# Mutations of a nanobody directed at IscX

The target is the FeS assembly protein IscX from *Pseudoalteromonas denitrificans*.

Target sequence: MRVSIYLLLSIWLATIFTIEDERFRQNNMGLHWTDSFGIAESLCDKYSEQDPSRIRFTQLRNLVLSLDEFDDDPEHCGERVLEAIQQAWIDEVRE

Starting nanobody, numbered sequentially along the chain: QVQLQESGGGLVQAGGSLRLSCAASGNTSSIESMGWYRQAPGKEREFVAAIVFNGKTHYADSVKGRFTISRDNAKNTVYLQMNSLKPEDTAVYYCASNFGDYWGQGTQVTVSS

Co-folded model of the target and the binder:
Amino acid sequence: MRVSIYLLLSIWLATIFTIEDERFRQNNMGLHWTDSFGIAESLCDKYSEQDPSRIRFTQLRNLVLSLDEFDDDPEHCGERVLEAIQQAWIDEVRE
Amino acid sequence: QVQLQESGGGLVQAGGSLRLSCAASGNTSSIESMGWYRQAPGKEREFVAAIVFNGKTHYADSVKGRFTISRDNAKNTVYLQMNSLKPEDTAVYYCASNFGDYWGQGTQVTVSS
Repeated sequence: MRVSIYLLLSIWLATIFTIEDERFRQNNMGLHWTDSFGIAESLCDKYSEQDPSRIRFTQLRNLVLSLDEFDDDPEHCGERVLEAIQQAWIDEVRE
Repeated sequence: QVQLQESGGGLVQAGGSLRLSCAASGNTSSIESMGWYRQAPGKEREFVAAIVFNGKTHYADSVKGRFTISRDNAKNTVYLQMNSLKPEDTAVYYCASNFGDYWGQGTQVTVSS
């Protein structure tokens, strides 16, 4: 019955690998406020109709916080961070 | 232009629960997120929880797992379900739109030991 042993080991190994990979992804995935280029890329993809040069910073903050990929403290958002995100978004649209 | 009215505050024993409500009125089409802040006597106002226009939620680490924010779009109302309350949760709780564009008057939550 060596075939059933291999099947069980394969199932257990795949399950363990999947669980550990999911935990690593959750712990290390996500954009932070300082990831200006990653945020800009996501904003460009999701909000292609938005003119980034005319956006208010309070609106920009809401758009960033809406991104599924974003995982940072909402209060760690400063004016310099928003300026960098806005500029990266403007640059992304023009390219 | 936007008025925010909190309700549901009060006195509760440690380990107990309260549910806060915040109803928005006025130009509610400008509201993209709603949330809760709190301020204890002698402390700075701190972020508690928020829900963004697409339903994504954010929580302060100190309340994560104990507090749940939810929204009823038909009523322009958000709720903060506060469970496993601690004396440290004693504060005036403020509703805010768009992370601080408009503020409610606040509602007192007091957790006795």

All structures and binding outcomes here come from computational prediction rather than laboratory measurement.

## Phe53→Leu

In the starting design, the first incumbent, Phe53 of CDR2 rests against the target's Tyr47, Leu63 and Ser66. With leucine there, the nanobody is predicted to bind worse, and Phe53 stays. The variant cannot be placed reliably on the target. Leucine is hydrophobic too, but may lack the broad, flat face this patch needs.

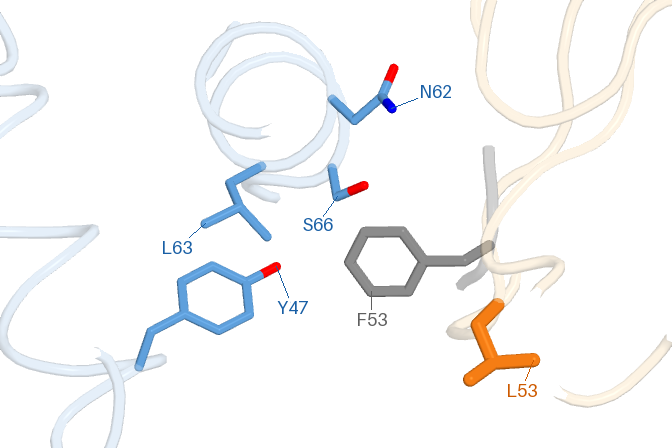
Phe53→Leu beside target Tyr47, Leu63 and Ser66, with the old side chain gray, the new one orange and target residues blue. Throughout, dashed lines are the polar contacts of just the one model drawn; the discussion ignores those that don't recur across predictions.

## Phe99→Leu

Phe99, in CDR3, lies against the target's Arg61, Asn62 and Leu65. Leucine is expected to reduce affinity sharply and is not kept. The modelled complex becomes uncertain, perhaps because a branched side chain covers the arginine and leucine less well than a ring does.

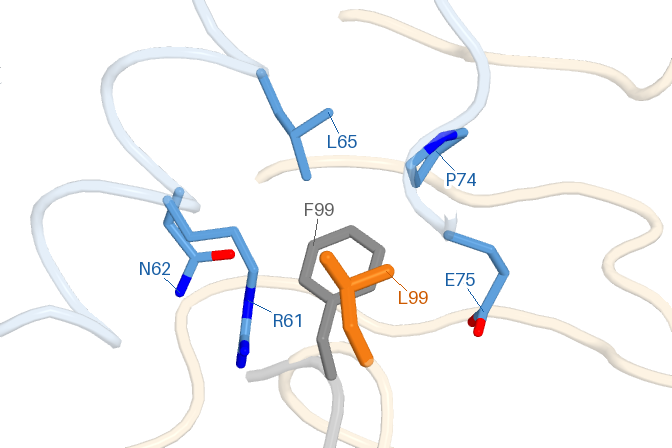
Phe99→Leu near target Arg61, Asn62 and Leu65.

## Phe53→Tyr

This mutation adds a hydroxyl to the CDR2 ring that meets target Tyr47, Leu63 and Ser66. The predicted effect is negative, so the incumbent stands. No dependable binding geometry emerges; the hydroxyl may crowd the site or be buried without a partner.

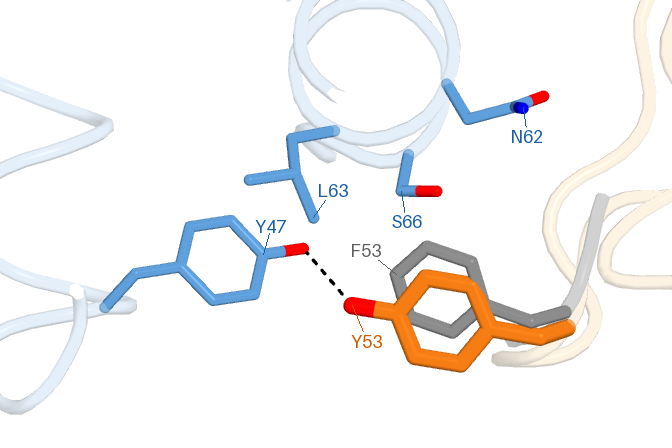
Phe53→Tyr with target Tyr47, Leu63 and Ser66.

## Glu32→Leu

Glu32 of CDR1 touches the target's Asn62 without hydrogen bonding to it. The leucine variant is expected to be a much stronger binder and becomes the incumbent. Leu32 keeps that contact and reaches target Gln59, while the nanobody's Asn98 now meets target Thr58. Leucine can probably settle against these neutral helix residues without the cost of stripping water from a charge.

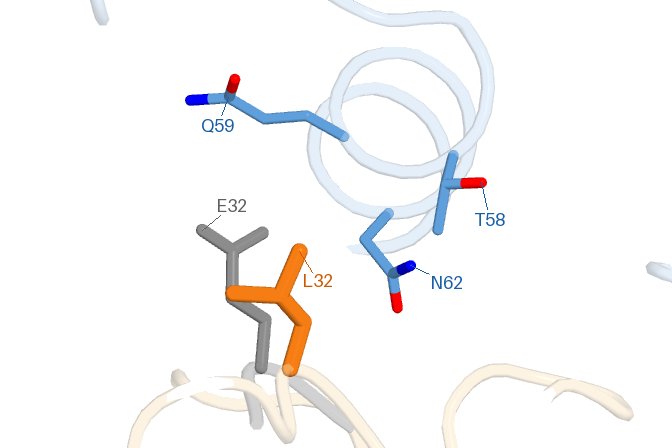
Glu32→Leu alongside target Thr58, Gln59 and Asn62.

## Asp101→Ile

Asp101, in CDR3, only grazes the target's Thr58. Isoleucine is predicted to strengthen binding and joins Leu32 in the incumbent. It brushes Thr58 just as lightly, so the contacts do not explain the gain. Removing a negative charge near an acidic target may contribute.

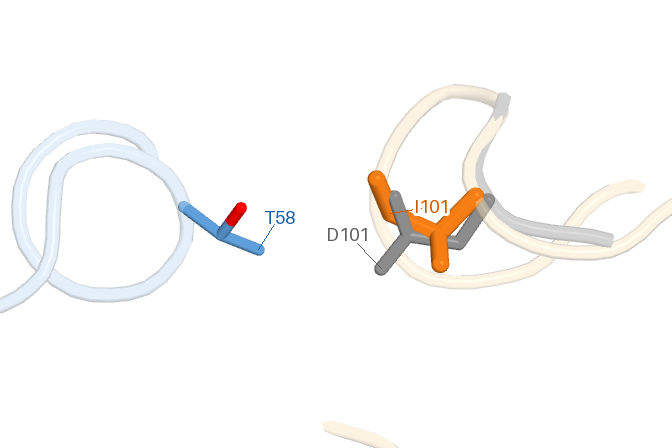
Asp101→Ile next to target Thr58.

## His58→Ile

His58 of CDR2 hydrogen bonds to the backbone of target Leu65 and leans on Leu65 and Pro74. With isoleucine, the nanobody is predicted to bind far worse, and histidine remains. The variant's position on the target is unclear. Isoleucine offers neither a ring nor a side-chain hydrogen bond, and either loss could matter.

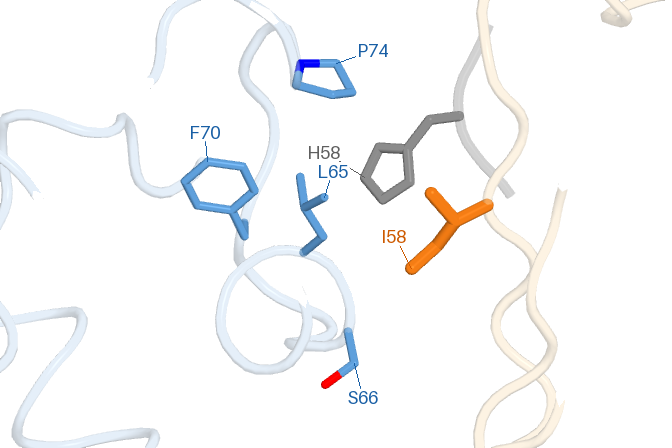
His58→Ile near target Leu65, Phe70 and Pro74.

## Asn54→His

The CDR2 residue Asn54 sits against target Ser66 and hydrogen bonds to its backbone. Histidine has a strongly negative predicted effect and is discarded. With no trustworthy complex to inspect, one can only infer that the bulkier ring fails to reproduce the amide's bonding geometry.

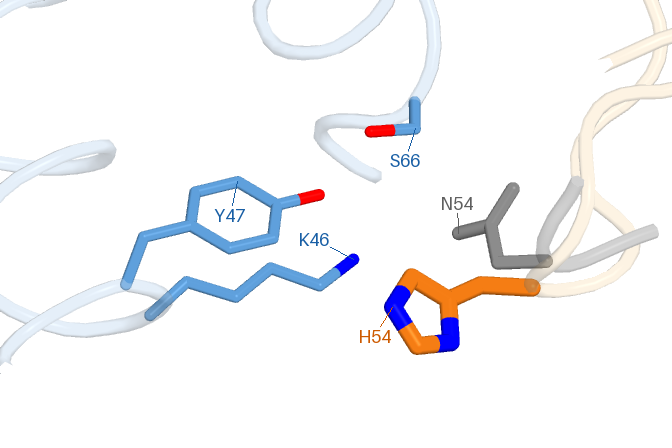
Asn54→His with target Lys46, Tyr47 and Ser66.

## Phe99→His

In the incumbent, Phe99 touches target Pro74 as well as Arg61, Asn62 and Leu65. The histidine variant is expected to be a much weaker binder, so Phe99 stays. The binding mode is unresolved, suggesting that a smaller, polar ring serves this partly hydrophobic surface poorly.

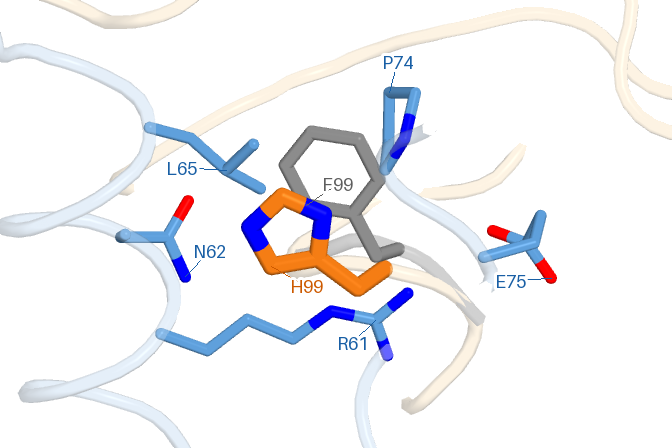
Phe99→His laid onto the earlier design's pose, near target Arg61, Leu65 and Pro74.

## Phe53→Tyr with Leu32 and Ile101 present

Tyrosine now enters a background in which Phe53 contacts target Tyr47, Asn62, Leu63 and Ser66. It is predicted to weaken binding greatly and is set aside. The complex is again uncertain, so the mutations gained elsewhere do not appear to make the hydroxyl acceptable.

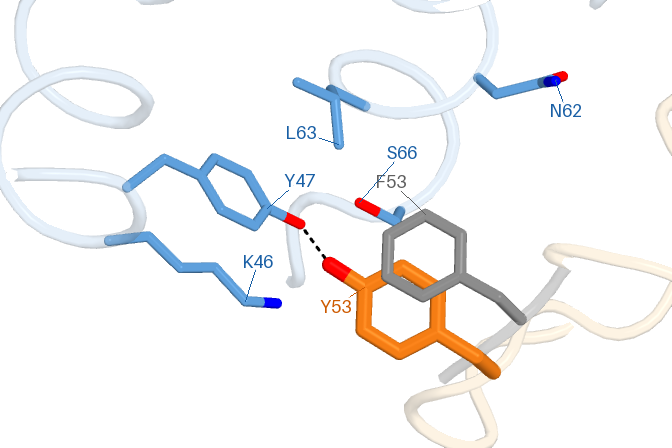
Phe53→Tyr among target Tyr47, Asn62, Leu63 and Ser66.

## Asn54→Ser/Phe99→Tyr

This variant shortens the residue bonded to the backbone of target Ser66 and adds a hydroxyl to the ring lying on target Arg61, Asn62, Leu65 and Pro74. Together the mutations are expected to reduce affinity markedly, and neither is kept. No reliable arrangement is found. Serine may be too short or tyrosine too long, but this pair cannot separate the two.

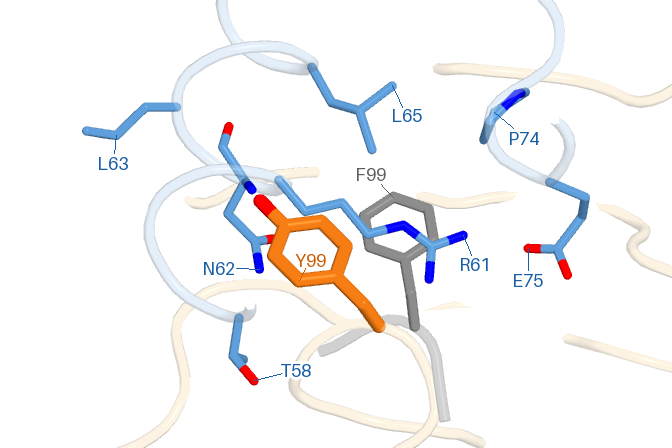
Phe99→Tyr in the double variant, laid onto the earlier design's pose near target Arg61, Leu65 and Pro74.

## Asn54→Thr/His58→Phe

Both original CDR2 residues hydrogen bond to the target's backbone, Asn54 at Ser66 and His58 at Leu65. The double variant is predicted to bind worse, leaving the incumbent unchanged. Thr54 still touches Ser66, and Phe58 still touches Leu65 and Pro74, but both bonds disappear.

The nanobody's Lys56 gains a bond to the Leu65 backbone while losing its packing against target Leu67. Val52 also parts from target Leu65, and Phe99 from target Asn62. The new bond probably fails to repay these losses, though neither mutation can be singled out.

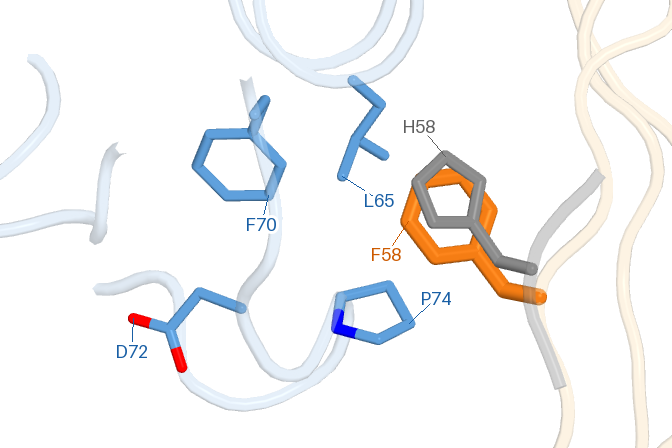
His58→Phe in the double variant, beside target Leu65, Phe70 and Pro74.

## Leu32→Lys/Ser33→Asn

In CDR1, Leu32 rests on target Gln59 and Asn62, and Ser33 hydrogen bonds to Asn62. The predicted effect of replacing both is strongly negative, so both stay. The model cannot settle on a complex. A charge at position 32, extra bulk at position 33, or both could be responsible.

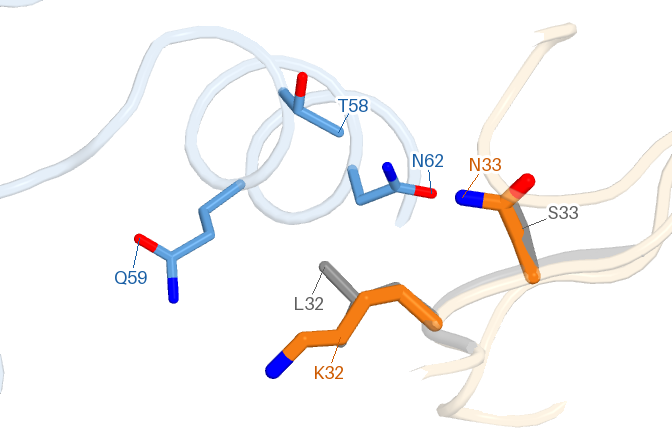
Leu32→Lys/Ser33→Asn laid onto the earlier design's pose, with target Thr58, Gln59 and Asn62.

## Phe99→Lys

A flexible, charged chain replaces the CDR3 ring that covers target Arg61, Asn62, Leu65 and Pro74. This is predicted to weaken binding severely and is not adopted. Its placement is doubtful, but lysine would give up the flat surface and bring a positive charge near Arg61.

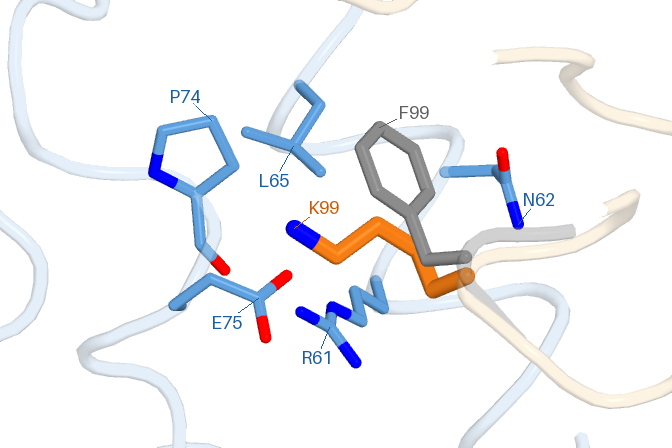
Phe99→Lys laid onto the earlier design's pose, near target Arg61, Leu65 and Pro74.

## Phe53→Asp

Aspartate takes the place of the ring nestled among target Tyr47, Asn62, Leu63 and Ser66. A much weaker binder is expected, and the incumbent holds. No credible complex results. A short carboxylate would presumably leave the site unfilled and sit unfavorably beside Leu63.

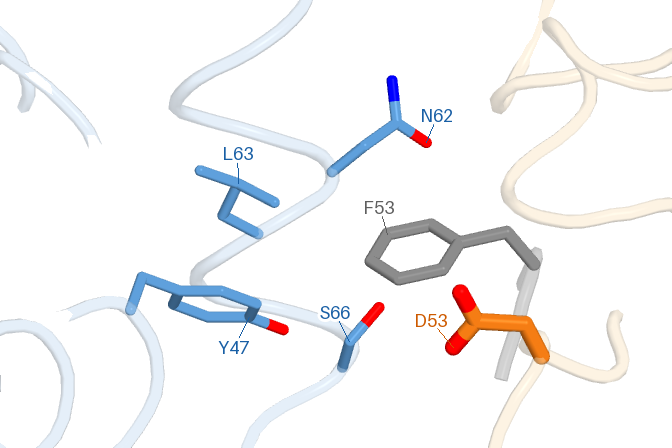
Phe53→Asp with target Tyr47, Asn62, Leu63 and Ser66.

## Ser33→Asn

Here Ser33, which hydrogen bonds to target Asn62, changes while Leu32 is left intact. The variant is predicted to bind far worse and is dropped. Its geometry is uncertain, but asparagine may be too large to bond in the space serine occupies. This mutation could account for the earlier CDR1 pair's result, leaving the effect of Lys32 unknown.

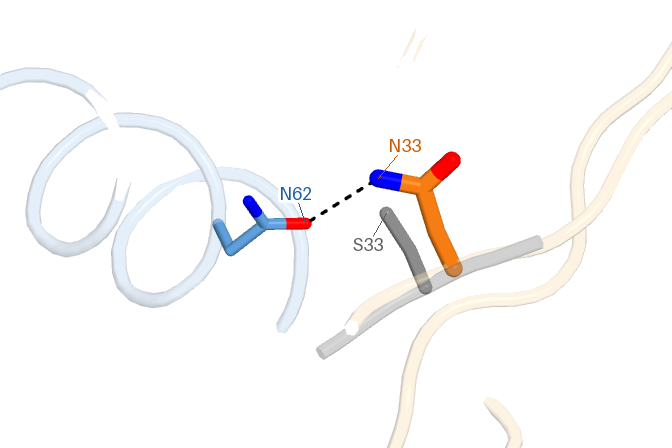
Ser33→Asn next to target Asn62.

## Phe99→Tyr

With Asn54 retained, tyrosine alone replaces the ring against target Arg61, Asn62, Leu65 and Pro74. It is expected to reduce affinity greatly, so phenylalanine remains. The complex is poorly defined, and the site seems to lack room or a partner for the hydroxyl. The earlier pairing with Ser54 therefore says little about serine.

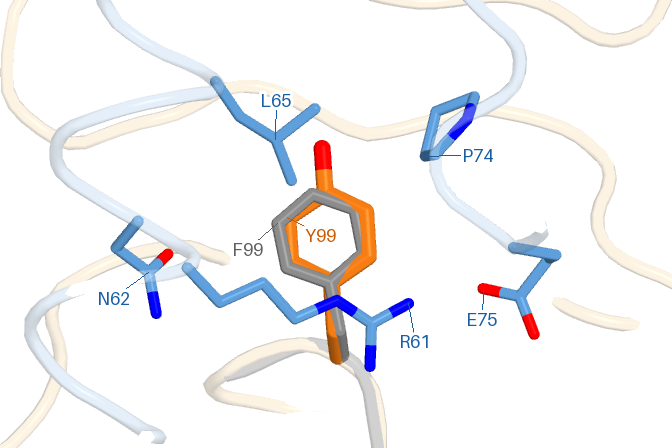
Phe99→Tyr laid onto the earlier design's pose, beside target Arg61, Leu65 and Pro74.

## His58→Tyr/Asn98→Asp

His58 bonds to the backbone of target Leu65 and contacts Leu65 and Pro74, while Asn98 of CDR3 touches target Thr58. The pair is expected to enhance affinity, and both mutations enter the incumbent. Tyr58 preserves histidine's interactions and extends to target Phe70. Asp98 hydrogen bonds to target Asn62, as Asn98 did in the starting design.

Meanwhile, the nanobody's Val52 loses contact with target Leu65, and Lys56 no longer lies against target Ser66 and Leu67. The wider ring contact and restored bond plausibly outweigh this, but the credit cannot be divided between the mutations.

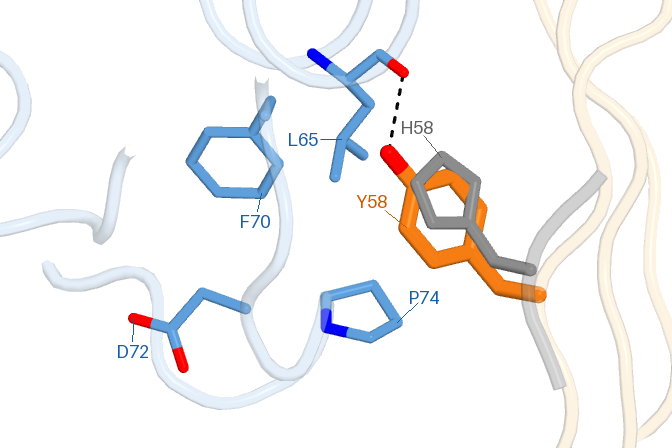
His58→Tyr in the double variant, with target Leu65, Phe70 and Pro74.

## Phe53→Ala

Alanine removes the ring that now contacts target Asn62, Leu63 and Ser66. The predicted effect is strongly negative, and Phe53 is retained. Ala53 makes only faint contact with Ser66, although the nanobody's Val52 regains target Leu65. The ring's lost surface is the likely cause.

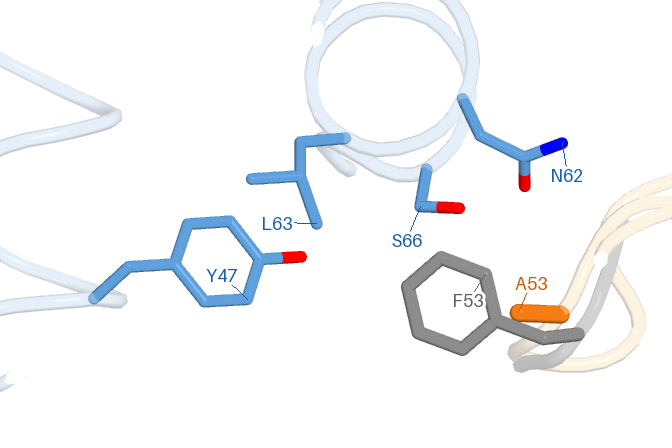
Phe53→Ala near target Asn62, Leu63 and Ser66.

## The final design and what IscX favors

The best design carries Glu32→Leu/His58→Tyr/Asn98→Asp/Asp101→Ile. It is predicted to bind far better than the starting nanobody, and its interface is modelled with confidence.

Final sequence: QVQLQESGGGLVQAGGSLRLSCAASGNTSSILSMGWYRQAPGKEREFVAAIVFNGKTYYADSVKGRFTISRDNAKNTVYLQMNSLKPEDTAVYYCASDFGIYWGQGTQVTVSS

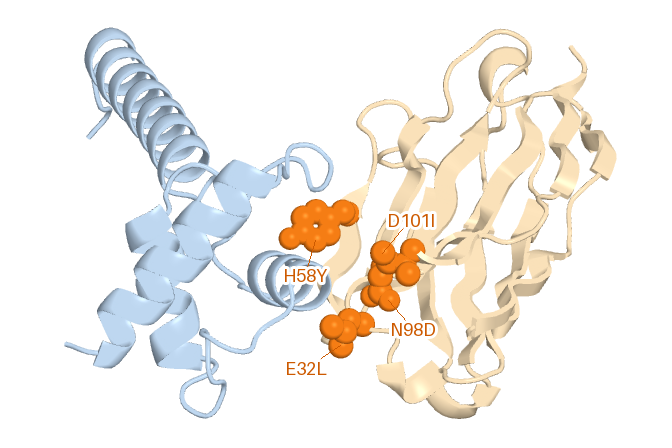
The final complex, with the target pale blue, the nanobody pale orange and side chains that differ from the start as orange spheres.

The predictions favor phenylalanine at two nanobody positions: 53, against target Asn62, Leu63 and Ser66, and 99, against target Arg61, Leu65 and Pro74. Every smaller, charged or hydroxyl-bearing replacement tried at either is expected to weaken binding.

Around target Asn62, they favor a small hydrogen-bonding serine at nanobody position 33 and leucine rather than glutamate at 32. Asp98 also bonds to Asn62, though its benefit is seen only together with Tyr58. At position 101, near target Thr58, isoleucine is preferred to aspartate for reasons the contacts leave open.

Along the target's backbone, the favored design keeps hydrogen bonds from Asn54 to Ser66, from Lys56 to Leu67 and Phe70, and from Tyr58 to Leu65. Position 58 appears to suit a ring that can also hydrogen bond. The framework residues Tyr37, bonded to target Glu75, and Phe47, against target Pro74 and Glu75, complete the interface but are not varied.

On these predictions, a design should avoid replacing either central phenylalanine, enlarging Ser33 or Asn54, and giving up the CDR2 bonds to the target's backbone.